# Substitutions in an antibody Fv modelled against a cupin domain

The target was a cupin type-2 domain-containing protein from Chloroflexota.

Target sequence: MTTLTQLEWRTMADDHRYLIRDMALGDTTISETVLHPDQSTKGHAHPWPEVYLCNAGEGTLYLDHDGGHPLVAGARYVIPGGVHHRVSTVKGVTFTCVFEGPRR

Starting Fv, numbered sequentially along each chain: VH: EVKLDETGGGLVQPGRPMKLSCVASGFTFSDYYMNWVRQSPEKGLEWVAQILPSEFDSETYYSDSVKGRFTISRDDSKSSVYLQMNNLRVEDMGIYYCTGEEGWTSYWGQGTSVTVSS VL: DVVMTQTPLSLPVSLGDQASISCRSSQSLDDFGLINLLRWYLQKPGQSPKVLIYKASERESGVPDRFSGSGSGTDFTLKISRVEAEDLGVYFCSQDFRRPWTFGGGTKLEIK

Predicted starting complex, target first:
């Protein structure tokens, strides 16, 4: 017998910059971000790696050492642990992040 | 409570400069996106300029109508934002509001009047 | 630039009437099917504009439930179910998702 359930999102941020919603799957966090037009995420670094999957729209993923990378629908990146990263957009972008452990 | 107070307006002749100031209280000023918006009977409400927090290198943005003539700046130690207006034109006349963005709301000061007349 | 077109420019009412104000944008304000990036402001006489509605339909804290916003994409409506004297003033719609920010021309709500 198989039971299918819908994802239950927890809103982590909802303001003029973005909507960030998280879901836990075991020890893994799946996070979706809608970055509103003309906005940027705050930059940060952490010791664990993070997967970025662009769902729609377009943006730029900035890394400390490499400059900007296109964040367009279908883009898939692994950001190594310890690398500072942030996203900016002109027209808006939505993407999924995946990482182990809880949000901090 | 959040409070924004604009000063520096008045009467100025075309082609002359003027500097507006806005002092903020009631929030952590250094984290805020700050704007100037003006209001005139002819053009209504018109966004003028924006300055981002220091974490974004205080990047500045201007409407096309003022680009090259106006400069927005901030001094986080004084919780203040400024608008230096050079080469003022009659079409720049209006009430100038300082705004700050928090959450989904926009806080506005009471405005300072700028009259450009010969 | 996103052009915001507001109608009517003047809306005379009697106290207790329902009021309806329209705002149309030249570009869609839909944000990935989740929200609409539109604000409504009220500017009372002698005051600066204050946020009334955000996300097209969400009331700012302290705003009475007689105010409701609706619409999506390019067509938006603000309704006041029962106008009170404190509701008089000029209403503006605004898009705040793309620089330059742009505002509607305003609707003056006034007594007949």
């Amino acid at each position: 017998m198989t039971t299918l359930t819908q994802l239950e999102w927890r809103t982590m941020a909802d303001d003029h910059r973005y909507l960030i919603r998280d879901m836990a799957l075991g020890d893994t966090t799946i996070s979706e971000t809608v970055l509103h037009p003309d906005q940027s995420t705050k930059g940060h670094a952490h010791p664990w790696p993070e997967v970025y999957l662009c769902n729609a729209g377009e943006g730029t993923l900035y890394l400390d050492h490499d400059g900007g990378h296109p964040l367009v629908a279908g883009a898939r990146y692994v950001i190594p642990g310890g690398v500072h990263h942030r996203v900016s957009t002109v027209k808006g972008v939505t993407f999924t992040c995946v990482f182990e452990g809880p949000r901090r | 409570e959040v409070k924004l107070d604009e000063t520096g307006g008045g009467l100025v002749q075309p082609g002359r400069p003027m500097k507006l100031s806005c002092v903020a209280s009631g929030f952590t000023f250094s984290d805020y996106y700050m704007n100037w918006v003006r209001q005139s009977p002819e053009k209504g409400l018109e966004w003028v300029a924006q300055i981002l927090p220091s974490e974004f290198d205080s990047e500045t943005y201007y409407s096309d109508s003022v680009k090259g003539r106006f400069t927005i700046s901030r001094d986080d130690s004084k919780s203040s934002v400024y608008l230096q207006m050079n080469n003022l034109r009659v079409e720049d006349m209006g009430i100038y509001y300082c705004t700050g963005e928090e959450g989904w709301t926009s806080y506005w000061g009471q405005g300072t009047s700028v009259t450009v007349s010969s | 630039d996103v052009v915001m077109t507001q109608t009517p420019l003047s809306l005379p009412v009697s106290l207790g009437d329902q009021a309806s104000i329209s705002c149309r944008s030249s570009q869609s304000l839909d944000d990935f099917g989740l929200i609409n990036l539109l604000r409504w402001y009220l500017q009372k006489p002698g005051q600066s504009p204050k946020v009334l509605i955000y996300k097209a339909s969400e009331r700012e804290s302290g705003v009475p439930d007689r105010f409701s916003g609706s619409g999506s994409g390019t067509d938006f409506t603000l309704k006041i179910s029962r106008v009170e004297a404190e509701d008089l003033g000029v209403y503006f719609c605004s898009q705040d998702f793309r620089r330059p920010w742009t505002f509607g021309g305003g609707t003056k709500l006034e007594i007949k």

All structures and binding outcomes were predictions from a modelled interface, and none was measured.

## Light-chain contacts across the three loops

The first design carried light-chain R99Y in CDR-L3 and was predicted to engage the target far less well than the template, meaning the best design so far (here the starting Fv). R99 had formed a salt bridge with target D38, packed against it and shared hydrogen bonds with it that involved both backbones. The tyrosine variant could not be placed reliably on the target. A rigid, neutral ring probably made a poor replacement for a flexible, positively charged side chain beside an aspartate.

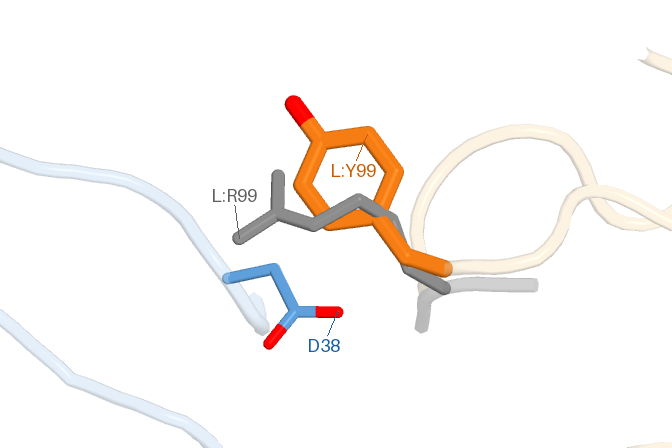
Light-chain R99Y beside target D38, with the old side chain in gray, the new one in orange and target residues in blue. Only one of the repeated predictions is pictured each time, with dashes for its possible hydrogen bonds; the text follows the consensus of the predictions, so the two can differ.

With light-chain F32V in CDR-L1, computed binding came out far weaker than for the template. F32 had lain across target V34, A56, G57, G92, V93 and T94, a patch of small side chains and glycines that leaves room for a broad ring. The model found no dependable binding position for the variant. Valine is also hydrophobic, but it was presumably too short to cover this surface.

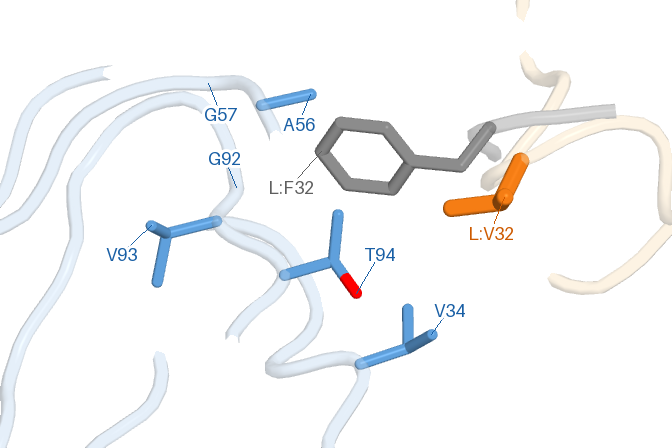
Light-chain F32V, laid onto the earlier design's pose, with target V34, A56, G57, G92, V93 and T94.

A design bearing light-chain K55H in CDR-L2 fell far behind the template in predicted binding. K55 had made a salt bridge with target D14, and the histidine variant yielded no trustworthy complex. Histidine is shorter than lysine and mostly uncharged at neutral pH, so it probably lacked both the reach and the charge for that pairing.

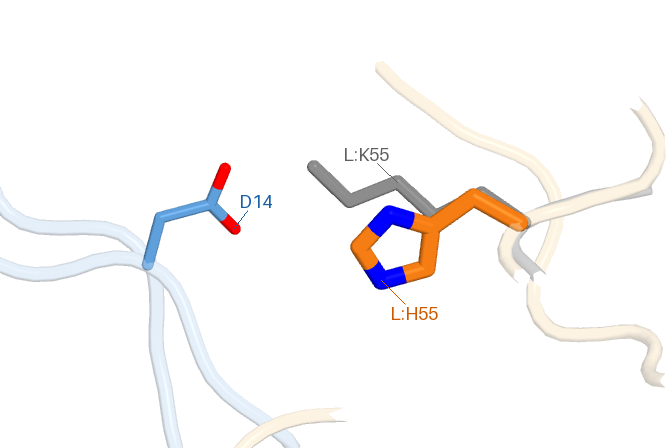
Light-chain K55H, laid onto the earlier design's pose, with target D14.

When the Fv took on light-chain R99K, its modelled engagement was severely impaired. Lysine retained the positive charge that had faced target D38, yet the placement of this variant was again uncertain. Together with the tyrosine result, this suggested that charge alone was insufficient. Arginine's greater length and its flat guanidinium group, which donates hydrogen bonds in several directions, may have mattered as well.

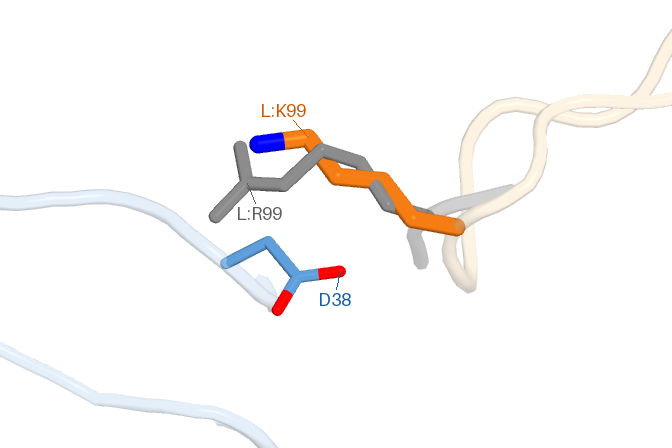
Light-chain R99K with target D38.

## CDR-H2 and CDR-L1

With heavy-chain F56Y and light-chain D31L together, predicted binding was stronger than for the template. Heavy-chain F56, in CDR-H2, had packed against target S40 and T41. The tyrosine kept the S40 contact and added a hydrogen bond to that residue's backbone. In CDR-L1, light-chain D31 had hydrogen-bonded to target H36, whereas the leucine packed against V34, H36 and P37. Light-chain I35 also came to rest on H36, while light-chain L37 lost its packing on target P37 and light-chain R99 its packing on target D38.

The tyrosine hydroxyl plausibly suited a polar edge of the site, and the leucine a largely nonpolar stretch, but this design could not apportion the gain between them. Both substitutions were carried into the new template.

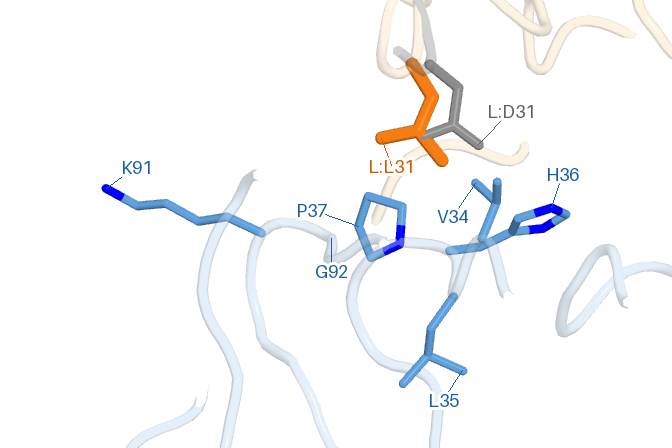
Light-chain D31L with target V34, L35, H36, P37, K91 and G92.

The design carrying light-chain L37Q, also in CDR-L1, underperformed the template in computed binding. L37 had been packing against target H36. Glutamine preserved that contact and added a hydrogen bond to the histidine, and light-chain R99 regained its packing on target D38. These apparent gains did not account for the result. One possibility was that the new hydrogen bond failed to repay the cost of removing water from an amide, in a position better suited to a hydrocarbon side chain.

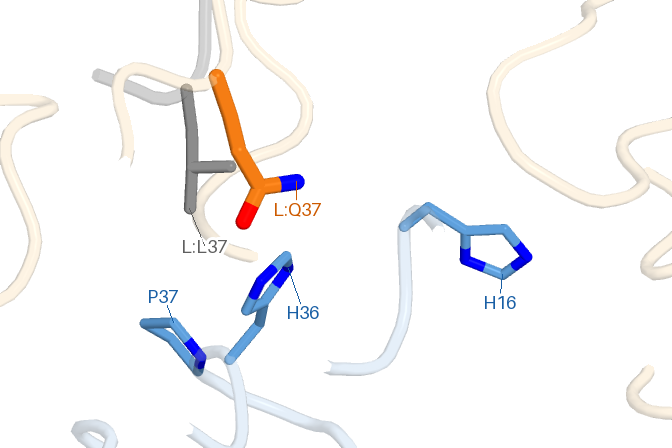
Light-chain L37Q with target H16, H36 and P37.

Introducing light-chain F32L impaired the predicted interaction. The leucine still reached target G57, V93 and T94, but gave up the contacts that phenylalanine had made with V34, A56 and G92. Neighbouring light-chain L34 moved against target V34 and T94, without making up the deficit. Leucine thus appeared able to occupy only part of the surface that the ring had covered.

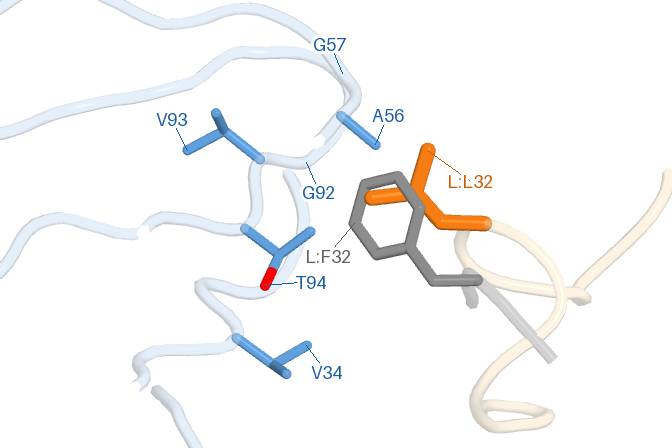
Light-chain F32L with target V34, A56, G57, G92, V93 and T94.

With light-chain F32I, modelled binding was far weaker than for the template. No reliable arrangement emerged to replace the ring's contacts with the target patch around V34 and V93. Isoleucine matches leucine in size but, like valine, branches at the β-carbon. The series suggested that this position needed the breadth of an aromatic ring, and that bulk close to the backbone was an especially poor substitute.

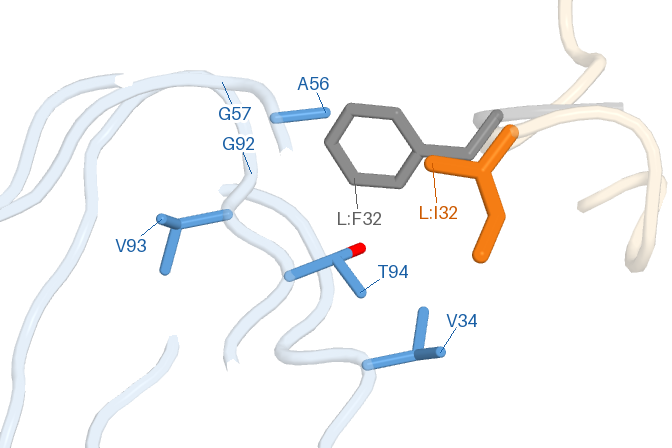
Light-chain F32I with target V34, A56, G57, G92, V93 and T94.

## CDR-H3 and CDR-H1

A design with heavy-chain W104R in CDR-H3 was predicted to bind far less well than the template. W104 had packed against target D14, D15, H16 and H36 and hydrogen-bonded to both the side chain and the backbone of D14. Although arginine might seem a natural partner for the aspartates, the variant could not be positioned with confidence. The site probably depended on the indole's combination of a wide, rigid face and a fixed hydrogen-bond donor.

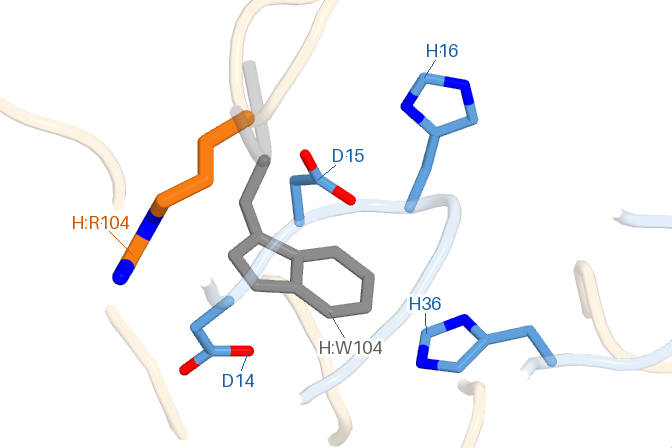
Heavy-chain W104R with target D14, D15, H16 and H36.

When the Fv acquired heavy-chain Y32E in CDR-H1, its predicted engagement was enhanced. Neither the tyrosine nor the glutamate made steady contact with the target. The visible change was next door, where heavy-chain Y33, which packed against target H16 and R17, gained a hydrogen bond to Q39. The benefit was therefore likely indirect, perhaps through a small adjustment of the loop or its added negative charge. This design became the template.

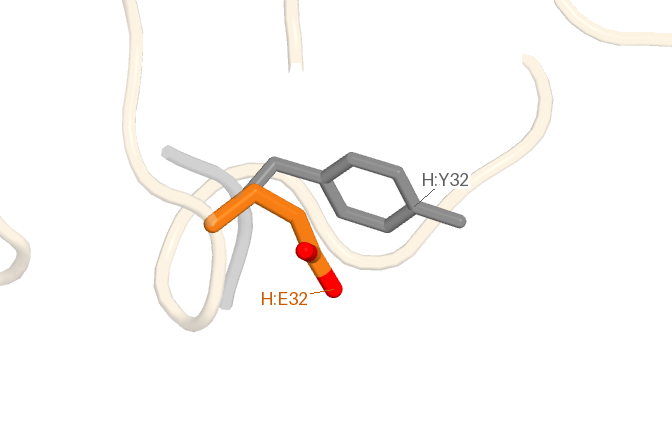
Heavy-chain Y32E, with no target residue close enough to be drawn.

## Light-chain loops facing target H36 to D38

With light-chain L37I, computed binding came out stronger than for the template. Both residues packed against target H36, so the contacts themselves did not explain the improvement. Isoleucine kept the nonpolar character that glutamine had removed, and its branching may have fitted the histidine more closely or steadied the loop. The substitution was retained in the template.

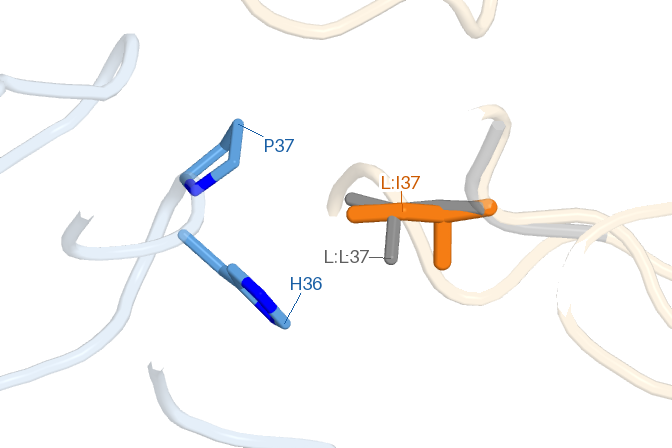
Light-chain L37I with target H36 and P37.

The design combining light-chain F97L and R99L in CDR-L3 greatly underperformed the template in predicted binding. F97 had packed against target P37, a pairing of aromatic ring and proline that is often favourable. R99 had packed against and hydrogen-bonded to target D38, although this template no longer showed the salt bridge. The double variant gave no credible pose. Loss of the arginine was consistent with the earlier results at position 99, but the two substitutions could not be judged separately.

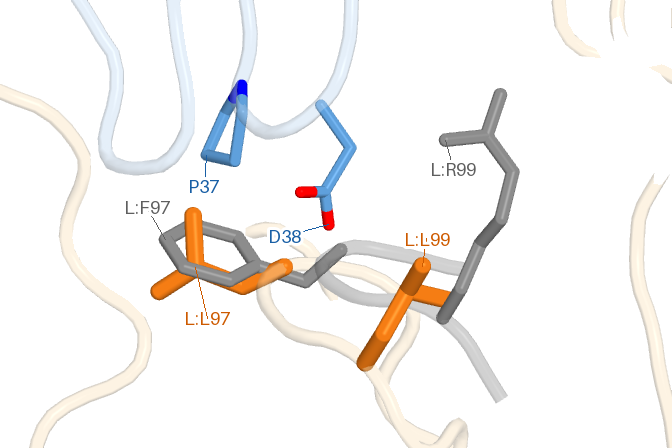
Light-chain F97L and R99L with target P37 and D38.

On taking up light-chain R98I, the Fv lost much of its predicted engagement. R98, in CDR-L3, had only grazed target D38, V90 and K91, whereas the isoleucine packed against P37. Light-chain F97 gained contact with target H16, and light-chain R99 recovered its salt bridge to D38. However, heavy-chain E55 lost its salt bridge to target K42, heavy-chain Y56 lost a hydrogen bond that it made to target R17 in this template, and light-chain I37 left target H36. The spread of these changes suggested that the whole Fv had shifted, trading established contacts for less useful ones.

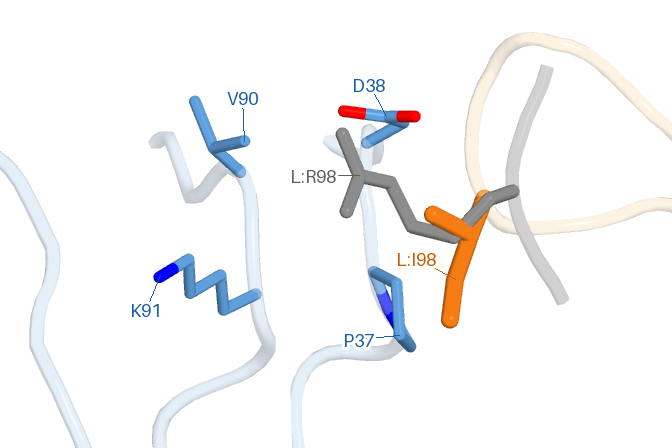
Light-chain R98I with target P37, D38, V90 and K91.

## CDR-H2 and the light-chain CDR-L1 and CDR-L3 loops

With heavy-chain Y56F and light-chain I37L, both returns to starting residues, modelled binding was far weaker than for the template. Y56 had hydrogen-bonded to target R17 and the backbone of S40. Phenylalanine, lacking the hydroxyl, only packed against S40 and T41, and nearby heavy-chain E55 lost its salt bridge to target K42. Light-chain L37 packed against target H36 as the isoleucine had. The lost polar contacts offered one explanation, but leucine had already been less favoured at position 37, so both substitutions may have contributed.

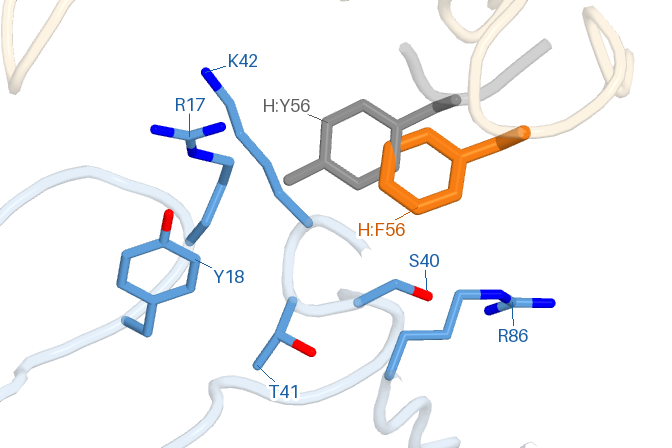
Heavy-chain Y56F with target R17, Y18, S40, T41, K42 and R86.

A design carrying light-chain L31F trailed the template by a wide margin in predicted binding. The phenylalanine kept leucine's contacts with target V34, H36 and P37 and extended to L35 and G92, but adjacent light-chain F32 lost its contact with V34. The larger ring probably crowded a neighbour that had proved sensitive to every replacement. A wider footprint for one residue did not translate into a better interface.

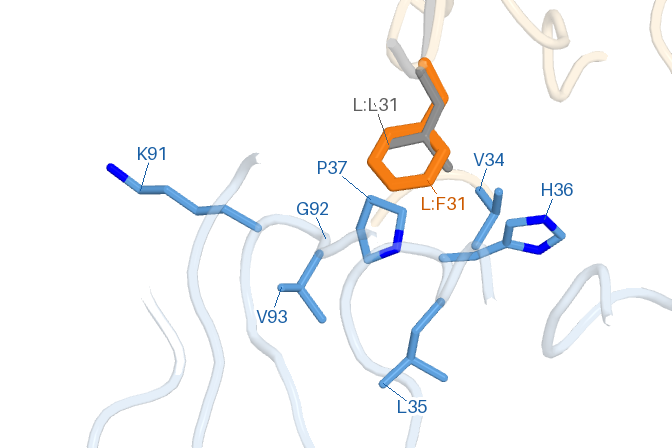
Light-chain L31F with target V34, L35, H36, P37, K91, G92 and V93.

When heavy-chain Y56F was paired with light-chain R98K, computed engagement was severely impaired. The phenylalanine again packed against target S40 and T41 without the hydrogen bonds to R17 and S40. The lysine lightly brushed target P37 and D38, where the arginine had made similarly marginal contact with D38, V90 and K91. The missing hydroxyl was the clearer chemical loss, and the faint contacts at position 98 said little about the lysine's share.

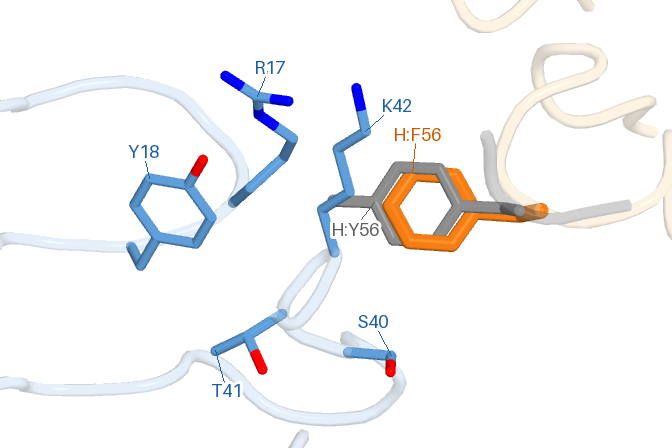
Heavy-chain Y56F with target R17, Y18, S40, T41 and K42.

With heavy-chain Y56F alone, predicted binding came out weaker than for the template. The ring packed against target S40, T41 and K42, but the hydrogen bonds to R17 and the S40 backbone were gone. This comparison isolated the hydroxyl and supported a role for it in the earlier gain from heavy-chain F56Y with light-chain D31L. The decline was milder than in either paired reversion, implying that light-chain I37L and R98K had each added a penalty in that background.

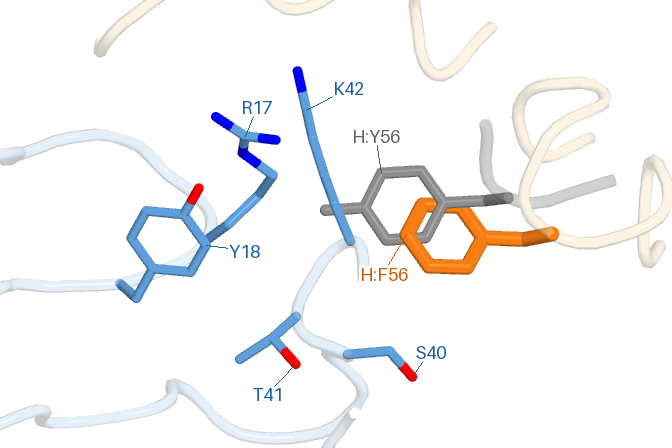
Heavy-chain Y56F with target R17, Y18, S40, T41 and K42.

## The complete interface

The best design overall carried heavy-chain Y32E and F56Y with light-chain D31L and L37I. It had a confidently modelled interface and was predicted to bind far better than the starting Fv.

Final Fv: VH: EVKLDETGGGLVQPGRPMKLSCVASGFTFSDEYMNWVRQSPEKGLEWVAQILPSEYDSETYYSDSVKGRFTISRDDSKSSVYLQMNNLRVEDMGIYYCTGEEGWTSYWGQGTSVTVSS VL: DVVMTQTPLSLPVSLGDQASISCRSSQSLDLFGLINILRWYLQKPGQSPKVLIYKASERESGVPDRFSGSGSGTDFTLKISRVEAEDLGVYFCSQDFRRPWTFGGGTKLEIK

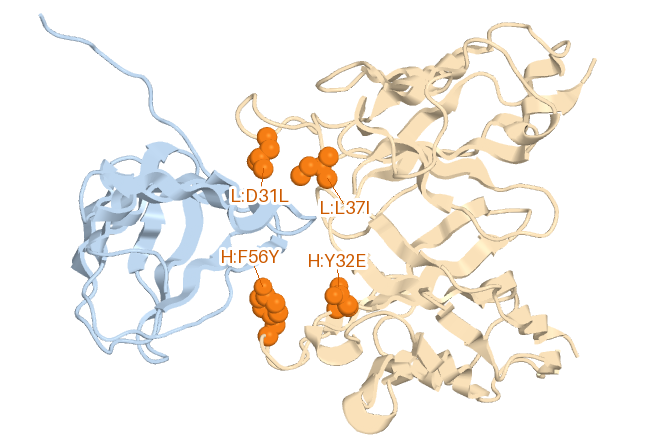
The final complex, with the target in pale blue, the Fv in pale orange and the side chains that differ from the start as orange spheres.

The predictions favoured two aromatic anchors: heavy-chain W104 against target D14 to H16 and H36, and light-chain F32 across the patch formed by target V34, A56, G57 and G92 to T94. Along target V34 to P37, they favoured medium-sized aliphatic side chains, with leucine at light-chain 31 and isoleucine at light-chain 37. Light-chain F97 rested on target P37, although it was never varied alone.

The polar parts of the site called for specific partners: light-chain K55 for target D14, light-chain R99 for target D38, and the hydroxyl of heavy-chain Y56 for target R17 and S40. Heavy-chain E55 paired with target K42, and heavy-chain Y33 and G103 held target H16, though none of these was substituted. Glutamate at heavy-chain 32 and arginine at light-chain 98 were preferred despite little or no direct contact.

The predictions argued against replacing either aromatic anchor, enlarging light-chain 31 to a ring, placing an amide at light-chain 37 or treating lysine as equivalent to arginine in CDR-L3. They also disfavoured gaining new contacts at the expense of those that held the rest of the Fv in place.